# Side-chain swaps in a nanobody against a DjlA N-terminal domain-containing protein

The target was a co-chaperone DjlA N-terminal domain-containing protein from Gammaproteobacteria.

Target sequence: MTIDDLIDEVIDFASGKHEKCMVIMINCITLISDKVPEVGERALEVAVKFWIEESADSTALDKARVQCWDYLNAYSASTNIKDAKYCALRAVICVLYADFKGEDTDETLEFFMKMFELIYKDTDKMINELLLIIEGFKTQIN

Starting nanobody, numbered sequentially: QVQLQESGGGLVQAGGSLRLSCAASGNTISRSDMGWYRQAPGKEREFVAAILTNGETDYADSVKGRFTISRDNAKNTVYLQMNSLKPEDTAVYYCASMMFDYWGQGTQVTVSS

Structure prediction before any mutation:
């Protein structure tokens, strides 16, 4: 299984719906939670409230996204995404866009997987762990 | 893949104005958080301004009140209006599609005293 095969599986399971992709991606972020800085942890809490609990609005997502960009910009890290902490934060940012659809969702998922690849270094390990999350998600509810 | 092309840089006297443009090919600028960054010789690239997908803007403290970022979705173009320019604004200015990590080649802005 390749990264492209994994992306296709997520899109197919989600039926191309942005919100379903976001929920799957939030679950996948648990695999890298030890890399996520505090600003990203707070943003994830907002993302859970918005996508899963439906108890926050898109303004809360926008504010969380600004805070994540402010963090990256303060460290001049927006232009250098090699450090695992910054890759993890960029993966969190992927779940902070309420209004994406179609190709934007696909491109977001591609970028998300690229951030995981940079963190893991071992593509086979990454795919196996992500697949376990995705398959666990499928067998529980959807 | 998106290509970003900056234009509008040049030489200007202190107190003057310039308007930078960033034209995109490919994906629509309206669907991305867009940013302007700058790099002076011997310094790290620094944040200047951003415009989010919902139209909200953010600015570095050093340019706040002098620079204005805007977007024209019909032209697939982002602008940076730079007023009251200072010699310390001298840099190469880069346009970026922040979420997807796409960058332009940069345009030189030189502010003479």
């Amino acid at each position: 299984m390749t990264i492209d095969d994994l992306i296709d599986e997520v899109i197919d399971f989600a039926s191309g719906k942005h919100e379903k992709c976001m929920v799957i991606m939030i679950n996948c972020i648990t695999l890298i939670s030890d890399k996520v800085p505090e600003v990203g942890e707070r943003a994830l809490e907002v993302a859970v409230k918005f996508w899963i609990e439906e108890s926050a609005d898109s303004t809360a997502l926008d504010k969380a996204r600004v805070q994540c960009w402010d963090y990256l910009n303060a460290y001049s890290a927006s232009t250098n995404i090699k450090d695992a902490k910054y890759c993890a934060l960029r993966a969190v940012i992927c779940v902070l866009y309420a209004d994406f659809k179609g190709e934007d969702t696909d491109e977001t998922l591609e970028f998300f997987m690229k951030m995981f690849e940079l963190i893991y270094k071992d593509t086979d390990k990454m795919i196996n762990e992500l697949l376990l999350i995705i398959e666990g998600f499928k067998t529980q509810i959807n | 893949q998106v290509q970003l092309q900056e234009s509008g840089g040049g030489l200007v006297q202190a107190g003057g104005s310039l308007r930078l443009s960033c034209a995109a090919s490919g994906n629509t600028i309206s669907r991305s958080d867009m940013g302007w960054y700058r790099q002076a010789p011997g310094k790290e690239r620094e944040f200047v301004a951003a415009i989010l997908t919902n139209g909200e803007t953010d600015y570095a403290d050093s340019v706040k009140g002098r620079f204005t970022i805007s977007r024209d979705n019909a032209k697939n173009t982002v602008y940076l209006q730079m007023n009251s320019l200072k010699p310390e604004d001298t840099a190469v200015y880069y346009c970026a599609s922040m979420m997807f990590d796409y960058w332009g080649q940069g345009t030189q802005v030189t502010v003479s005293s």

All structures and binding effects described here were inferred by computation, not measured.

1. The starting nanobody, the first reference, received L52->V + T53->Q + Y102->L. Its L52 had rested against target V66, while T53 and Y102 hydrogen-bonded to target R65 and E107, respectively. The modelled interaction got weaker. V52 still reached V66, but Q53 only skimmed the target and L102 had no lasting partner. Losing these polar bonds may have contributed.

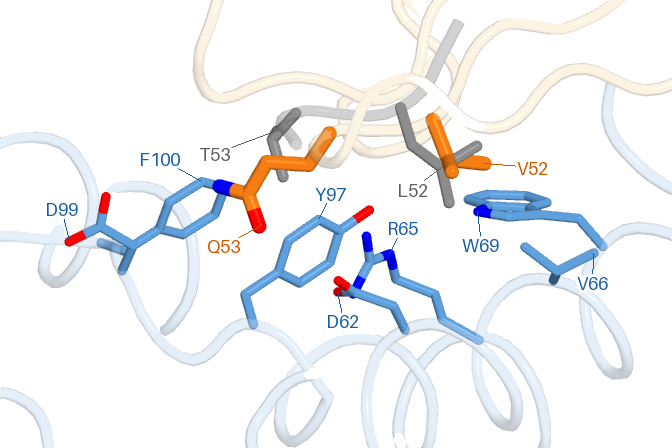
Binder swaps T53->Q and L52->V near target D62, R65 and V66, with old side chains gray, new ones orange and target residues blue. The close-ups each come from a single predicted structure, whose polar contacts are dashed; the discussion ignores those that don't recur across predictions.

2. N54->Q + D58->H + M98->Y altered a hydrogen-bond partner of target D62, an acid close to the like-charged target D70, and a methionine lying against target W69. Predicted affinity decreased sharply. Q54 and H58 made only glancing contact. Y98 kept W69, but binder M99 lost its backbone hydrogen bond to target R90, suggesting that the ring had disturbed the CDR3 loop.

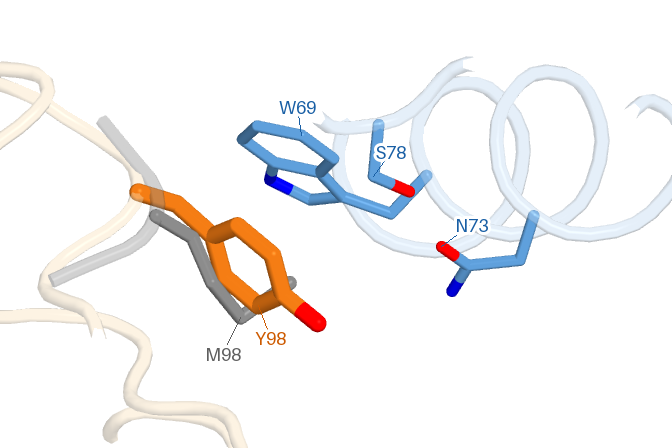
Binder M98->Y beside target W69, N73 and S78.

3. In L52->E + N54->H + M99->W, the first two swaps replaced contacts with target V66 and D62. Binder M99 had nestled among target I93, C94, Y97 and F111. The variant was predicted to bind far worse. No reliable binding arrangement emerged, so any explanation is tentative, but tryptophan may have been too large for that hydrophobic pocket.

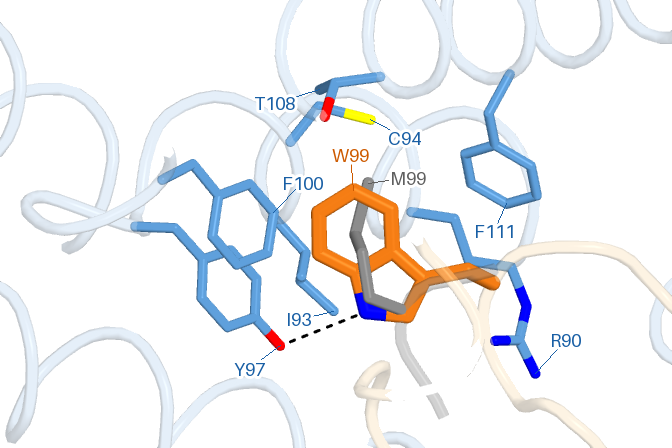
Binder M99->W among target I93, C94, Y97 and F111.

4. N54->Y + M98->F + M99->E changed the residue bonded to target D62 and both CDR3 methionines, which had covered target W69 and the pocket. The combination was predicted to be severely damaging, and the nanobody could not be placed with confidence. Burying a carboxylate among nonpolar groups is usually costly, making E99 a plausible culprit, though either new ring could have contributed.

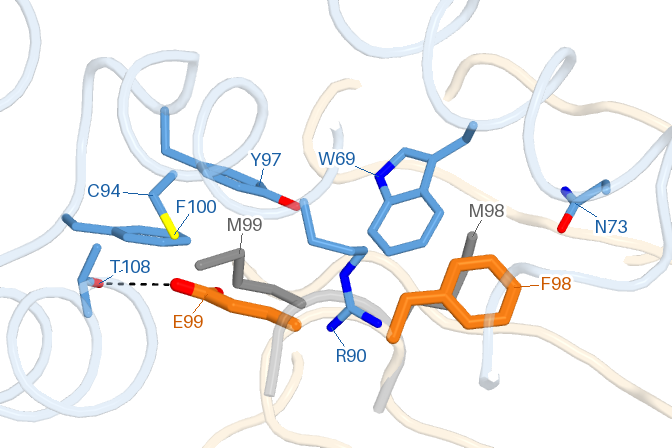
Binder M99->E and M98->F near target W69, R90, C94 and Y97.

5. Next came R31->F + L52->D + F100->M. Binder R31 had formed a salt bridge with target D104, L52 had touched target V66, and binder F100 had lain against the target's own F100 and E107. These swaps were expected to reduce affinity greatly. The model settled on no dependable complex. Removing a charge pair and putting an acid beside a valine were both possible causes.

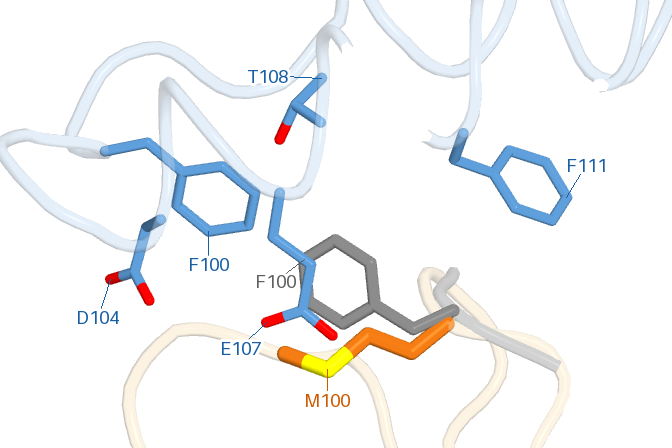
Binder F100->M, overlaid on the earlier design's pose, near target F100, D104, E107 and F111.

6. D33->F + D101->S + Y102->F removed polar groups from the interface. Binder D33 had paired with target R65 and hydrogen-bonded to target W69 and Y97. D101 had paired with target R90 and touched F111, and Y102 had bonded to target E107. The modelled interaction became much weaker, with no trustworthy placement. Phenylalanine cannot accept the conventional hydrogen bonds that D33 did, which may have been the largest loss.

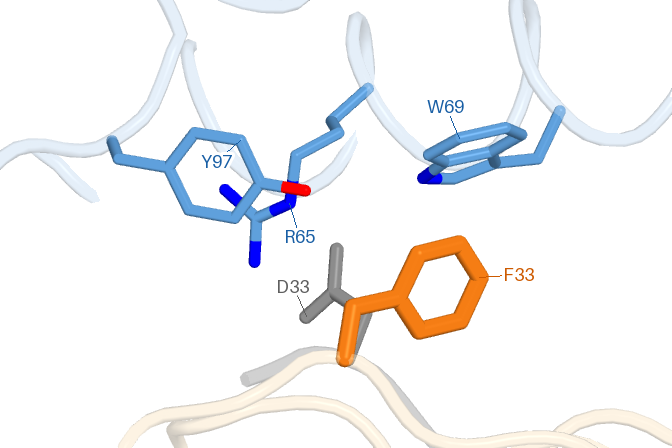
Binder D33->F, overlaid on the earlier design's pose, beside target R65, W69 and Y97.

7. N54->L + D58->T + F100->Y replaced the binder residues facing target D62, target D70, and target F100 and E107. The set was predicted to be tolerated, with about the same affinity, and was not kept. L54 bonded to D62 through its backbone, T58 turned a likely repulsion into a hydrogen bond with D70, and Y100 bonded to target T108 and the D104 backbone. These attractive contacts did not explain the lack of gain.

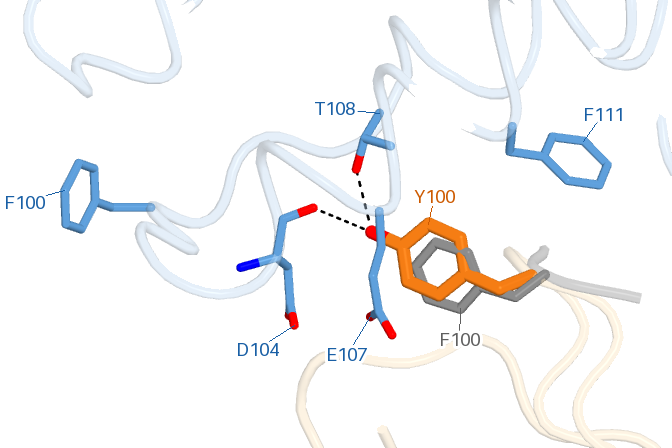
Binder F100->Y near target D104, E107 and T108.

8. L52->V + F100->Y + Y102->L revisited the leucine on target V66 and the two aromatic residues touching target E107. This variant was predicted to bind worse. V52 retained V66, Y100 leaned on E107 without bonding to target T108, and L102 lost steady contact. Variant 1 had shared V52 and L102 and a similar outcome, casting suspicion on that pair without separating them.

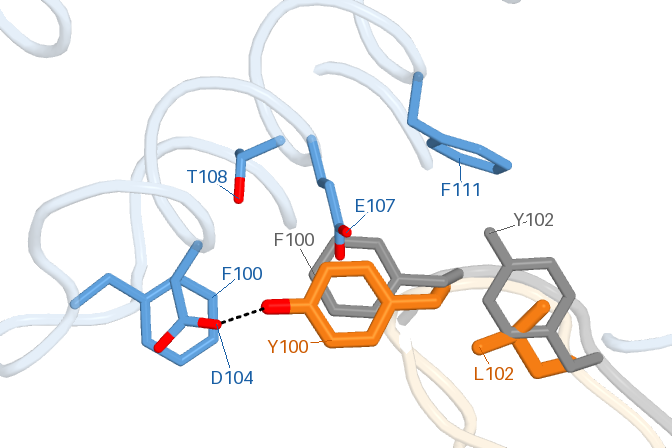
Binder F100->Y and Y102->L near target D104, E107 and T108.

9. With R31->F + M98->V + D101->G, the binder changed its salt-bridge partners for target D104 and R90 and its methionine on target W69. Predicted affinity fell steeply. Neither F31 nor G101 held a contact. V98 still touched W69, but the backbone bonds from binder positions 98 and 99 to R90 disappeared. A β-branched residue may have reshaped the loop, compounding the loss at position 31.

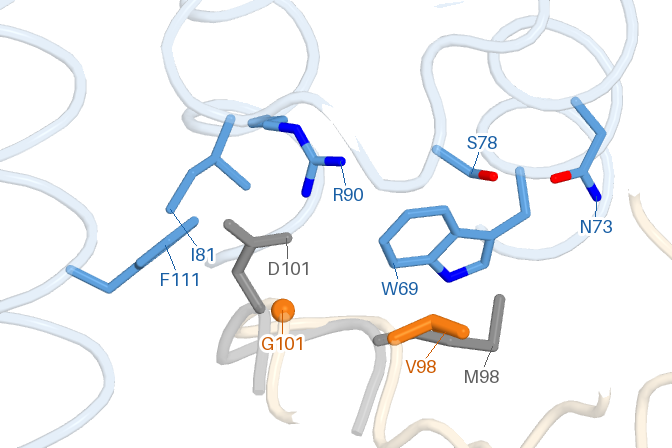
Binder M98->V and D101->G near target W69, R90 and F111.

10. N54->S + D101->N + Y102->K replaced side chains bonded to target D62, R90 and E107, respectively. Predicted affinity was essentially unchanged, and the reference stayed. S54 preserved the D62 hydrogen bond, N101 only brushed the target, and K102 found no stable partner. The salt bridge from binder 101 and the hydrogen bond from 102 therefore seemed dispensable, at least in this combination.

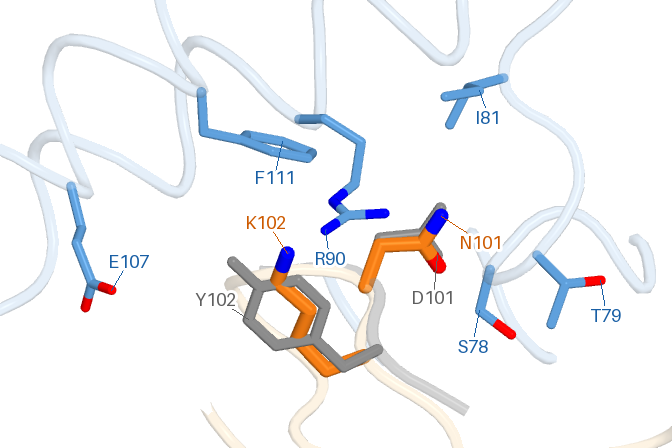
Binder D101->N and Y102->K near target R90, E107 and F111.

11. The swaps S32->Y + M99->L + F100->Y involved a serine with no steady target contact, the pocket methionine, and the phenylalanine against target F100 and E107. The modelled interaction got stronger, and this variant became the reference. Y32 lay against E107 and hydrogen-bonded to it. L99 kept the pocket contacts and the backbone bond to target R90 while also reaching target W69. Y100 covered target E107, T108 and F111 and bonded to T108. Since Y100 had brought no net gain in variants 7 and 8, it probably needed the new partners, if it helped at all.

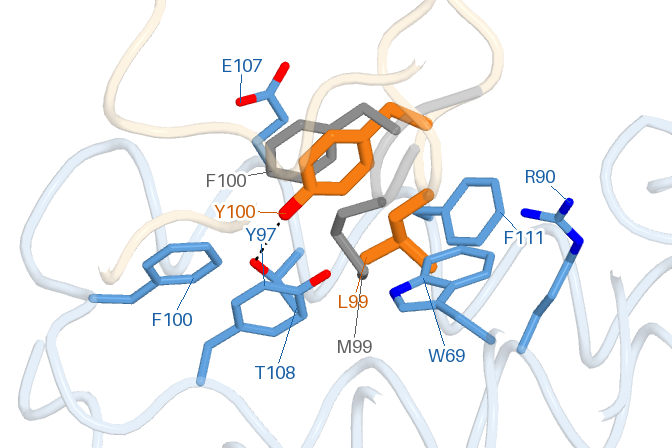
Binder M99->L and F100->Y among target W69, Y97, E107, T108 and F111.

12. On the new reference, L99->F + Y100->F + D101->W changed the pocket leucine, the tyrosine bonded to target T108, and an aspartate that now touched only target I81. The variant was predicted to bind much worse. F99 occupied the pocket and W101 reached target W69, S78 and T79, but the T108 bond vanished and binder Y32 shifted from target E107 to D104. The extra bulk may have displaced well-fitted neighbours.

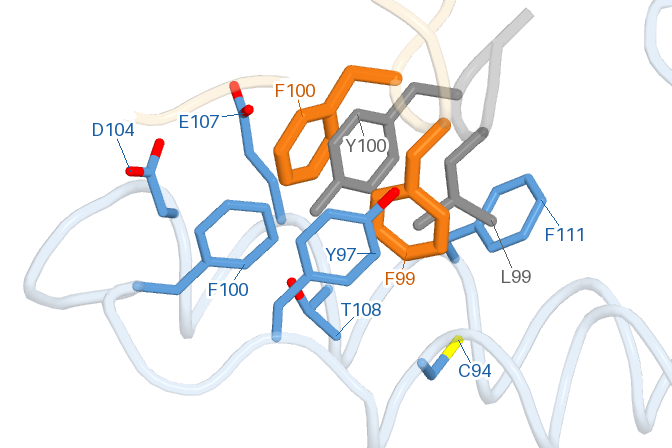
Binder L99->F and Y100->F near target Y97, E107, T108 and F111.

13. D33->W + L99->F + Y102->K replaced the aspartate linking target R65, W69 and Y97, the pocket leucine, and a tyrosine bonded to target E107. A large decrease in affinity was predicted, and no convincing complex formed in the model. K102 had been tolerated in variant 10, so the rings at 33 and 99 were likelier causes.

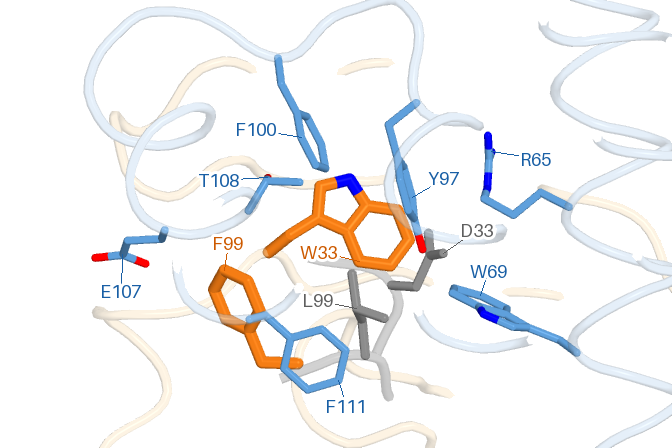
Binder L99->F and D33->W near target R65, W69, Y97 and F111.

14. Y32->L + M98->Y + D101->I changed the binder's contacts with target E107, W69 and I81, in that order. They were expected to reduce affinity substantially. L32 made no lasting contact. Y98 gained a hydrogen bond to target N73 and I101 met target T79, I81 and F111, but binder L99 left W69, and framework Y37 and R45 lost packing on target S78 and T79. Local gains apparently came at the expense of overall fit.

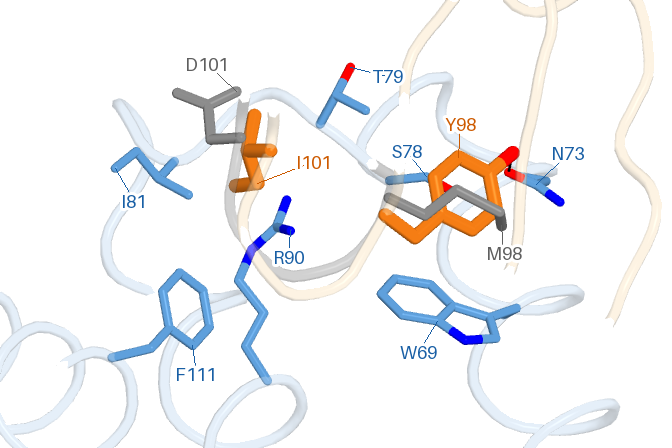
Binder M98->Y and D101->I near target W69, N73, T79 and I81.

15. Before R31->Y + Y32->S + M98->L, binder R31 formed salt bridges with target E103 and D104, Y32 bonded to target E107, and M98 lay on target W69. The swaps were predicted to be highly damaging. Y31 rested on target K101 instead, and S32 made no steady contact. L98 preserved its own contacts, yet binder L99 lost target W69, I93 and F111. Releasing the acidic patch and loosening the pocket probably both mattered.

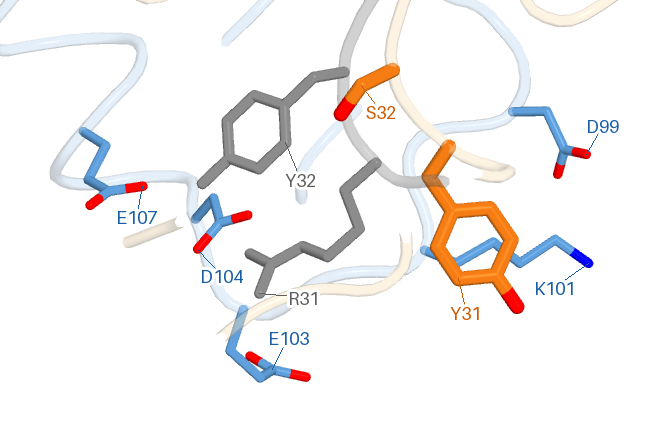
Binder R31->Y and Y32->S near target K101, E103, D104 and E107.

16. D58->S + M98->A + Y100->M replaced the acid near target D70, the methionine on target W69, and the tyrosine spanning target E107, T108 and F111. The modelled interaction weakened greatly. A98 lost steady contact, S58 and M100 scarcely reached the target, and binder N54 lost its bond to target D62. Any relief of charge repulsion was probably outweighed by the missing CDR3 packing.

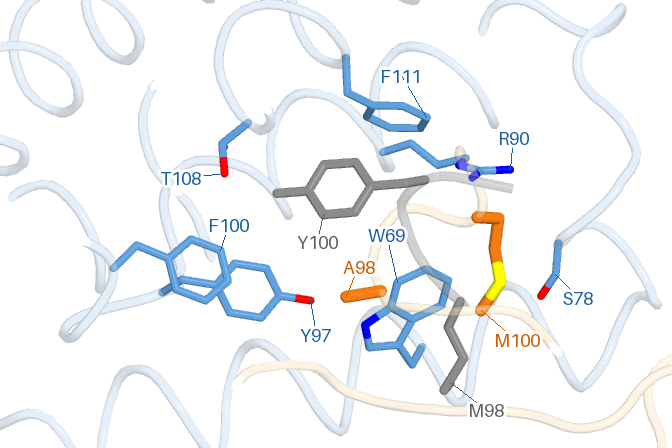
Binder Y100->M and M98->A near target W69, R90, T108 and F111.

17. M34->I + N54->G + D101->G changed a methionine without steady target contact, the asparagine bonded to target D62, and the aspartate touching target I81. Predicted affinity increased, and the variant became the reference. I34 stayed off the target and both glycines only grazed it. Binder L52 gained contact with target R65, and D58 with target V66, while Y32 and Y102 lost packing on target E107 but kept their hydrogen bonds. The contacts did not clearly explain the gain, though glycine may have eased loop strain. G101 had also appeared in variant 9, pointing to that variant's other swaps as its problem.

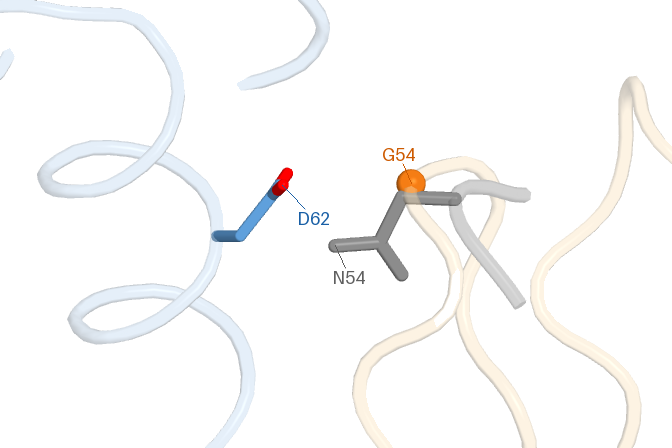
Binder N54->G beside target D62.

Variant 17 was the best design overall and was predicted to bind far better than the starting nanobody, in a confidently modelled complex. It carried S32->Y + M34->I + N54->G + M99->L + F100->Y + D101->G.

Final sequence: QVQLQESGGGLVQAGGSLRLSCAASGNTISRYDIGWYRQAPGKEREFVAAILTGGETDYADSVKGRFTISRDNAKNTVYLQMNSLKPEDTAVYYCASMLYGYWGQGTQVTVSS

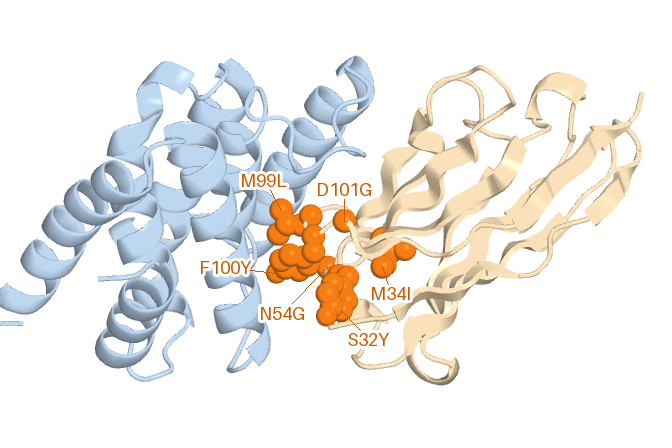
The whole final complex, with the target pale blue, the binder pale orange and side chains that differ from the start as orange spheres.

Because swaps always came in groups, preferences at single positions remain inferences. The predictions favored a CDR3 core with methionine at binder 98 against target W69, and leucine, or the original methionine, at 99 in the pocket of target I93, C94, Y97 and F111. Both positions bonded to target R90 through their backbones. Every variant replacing M98, or putting a ring or an acid at 99, was predicted to bind far worse.

Around that core, the predictions favored aspartate at binder 33 for target R65, W69 and Y97, arginine at 31 for target D104, tyrosine at 32 for target E107, and an aromatic residue at 100, with tyrosine able to bond to target T108. Binder L52 and T53 served target V66 and R65, while framework Y37, R45, F47 and W103 covered target N73, S78 and T79. Positions 54, 101 and 102 were more forgiving, and the best design had glycine at the first two and kept tyrosine at the third. The modelled outcomes argued against rings at binder 31 or 33, acids or valine at 52, methionine at 100, and bulky hydrophobic residues at 101.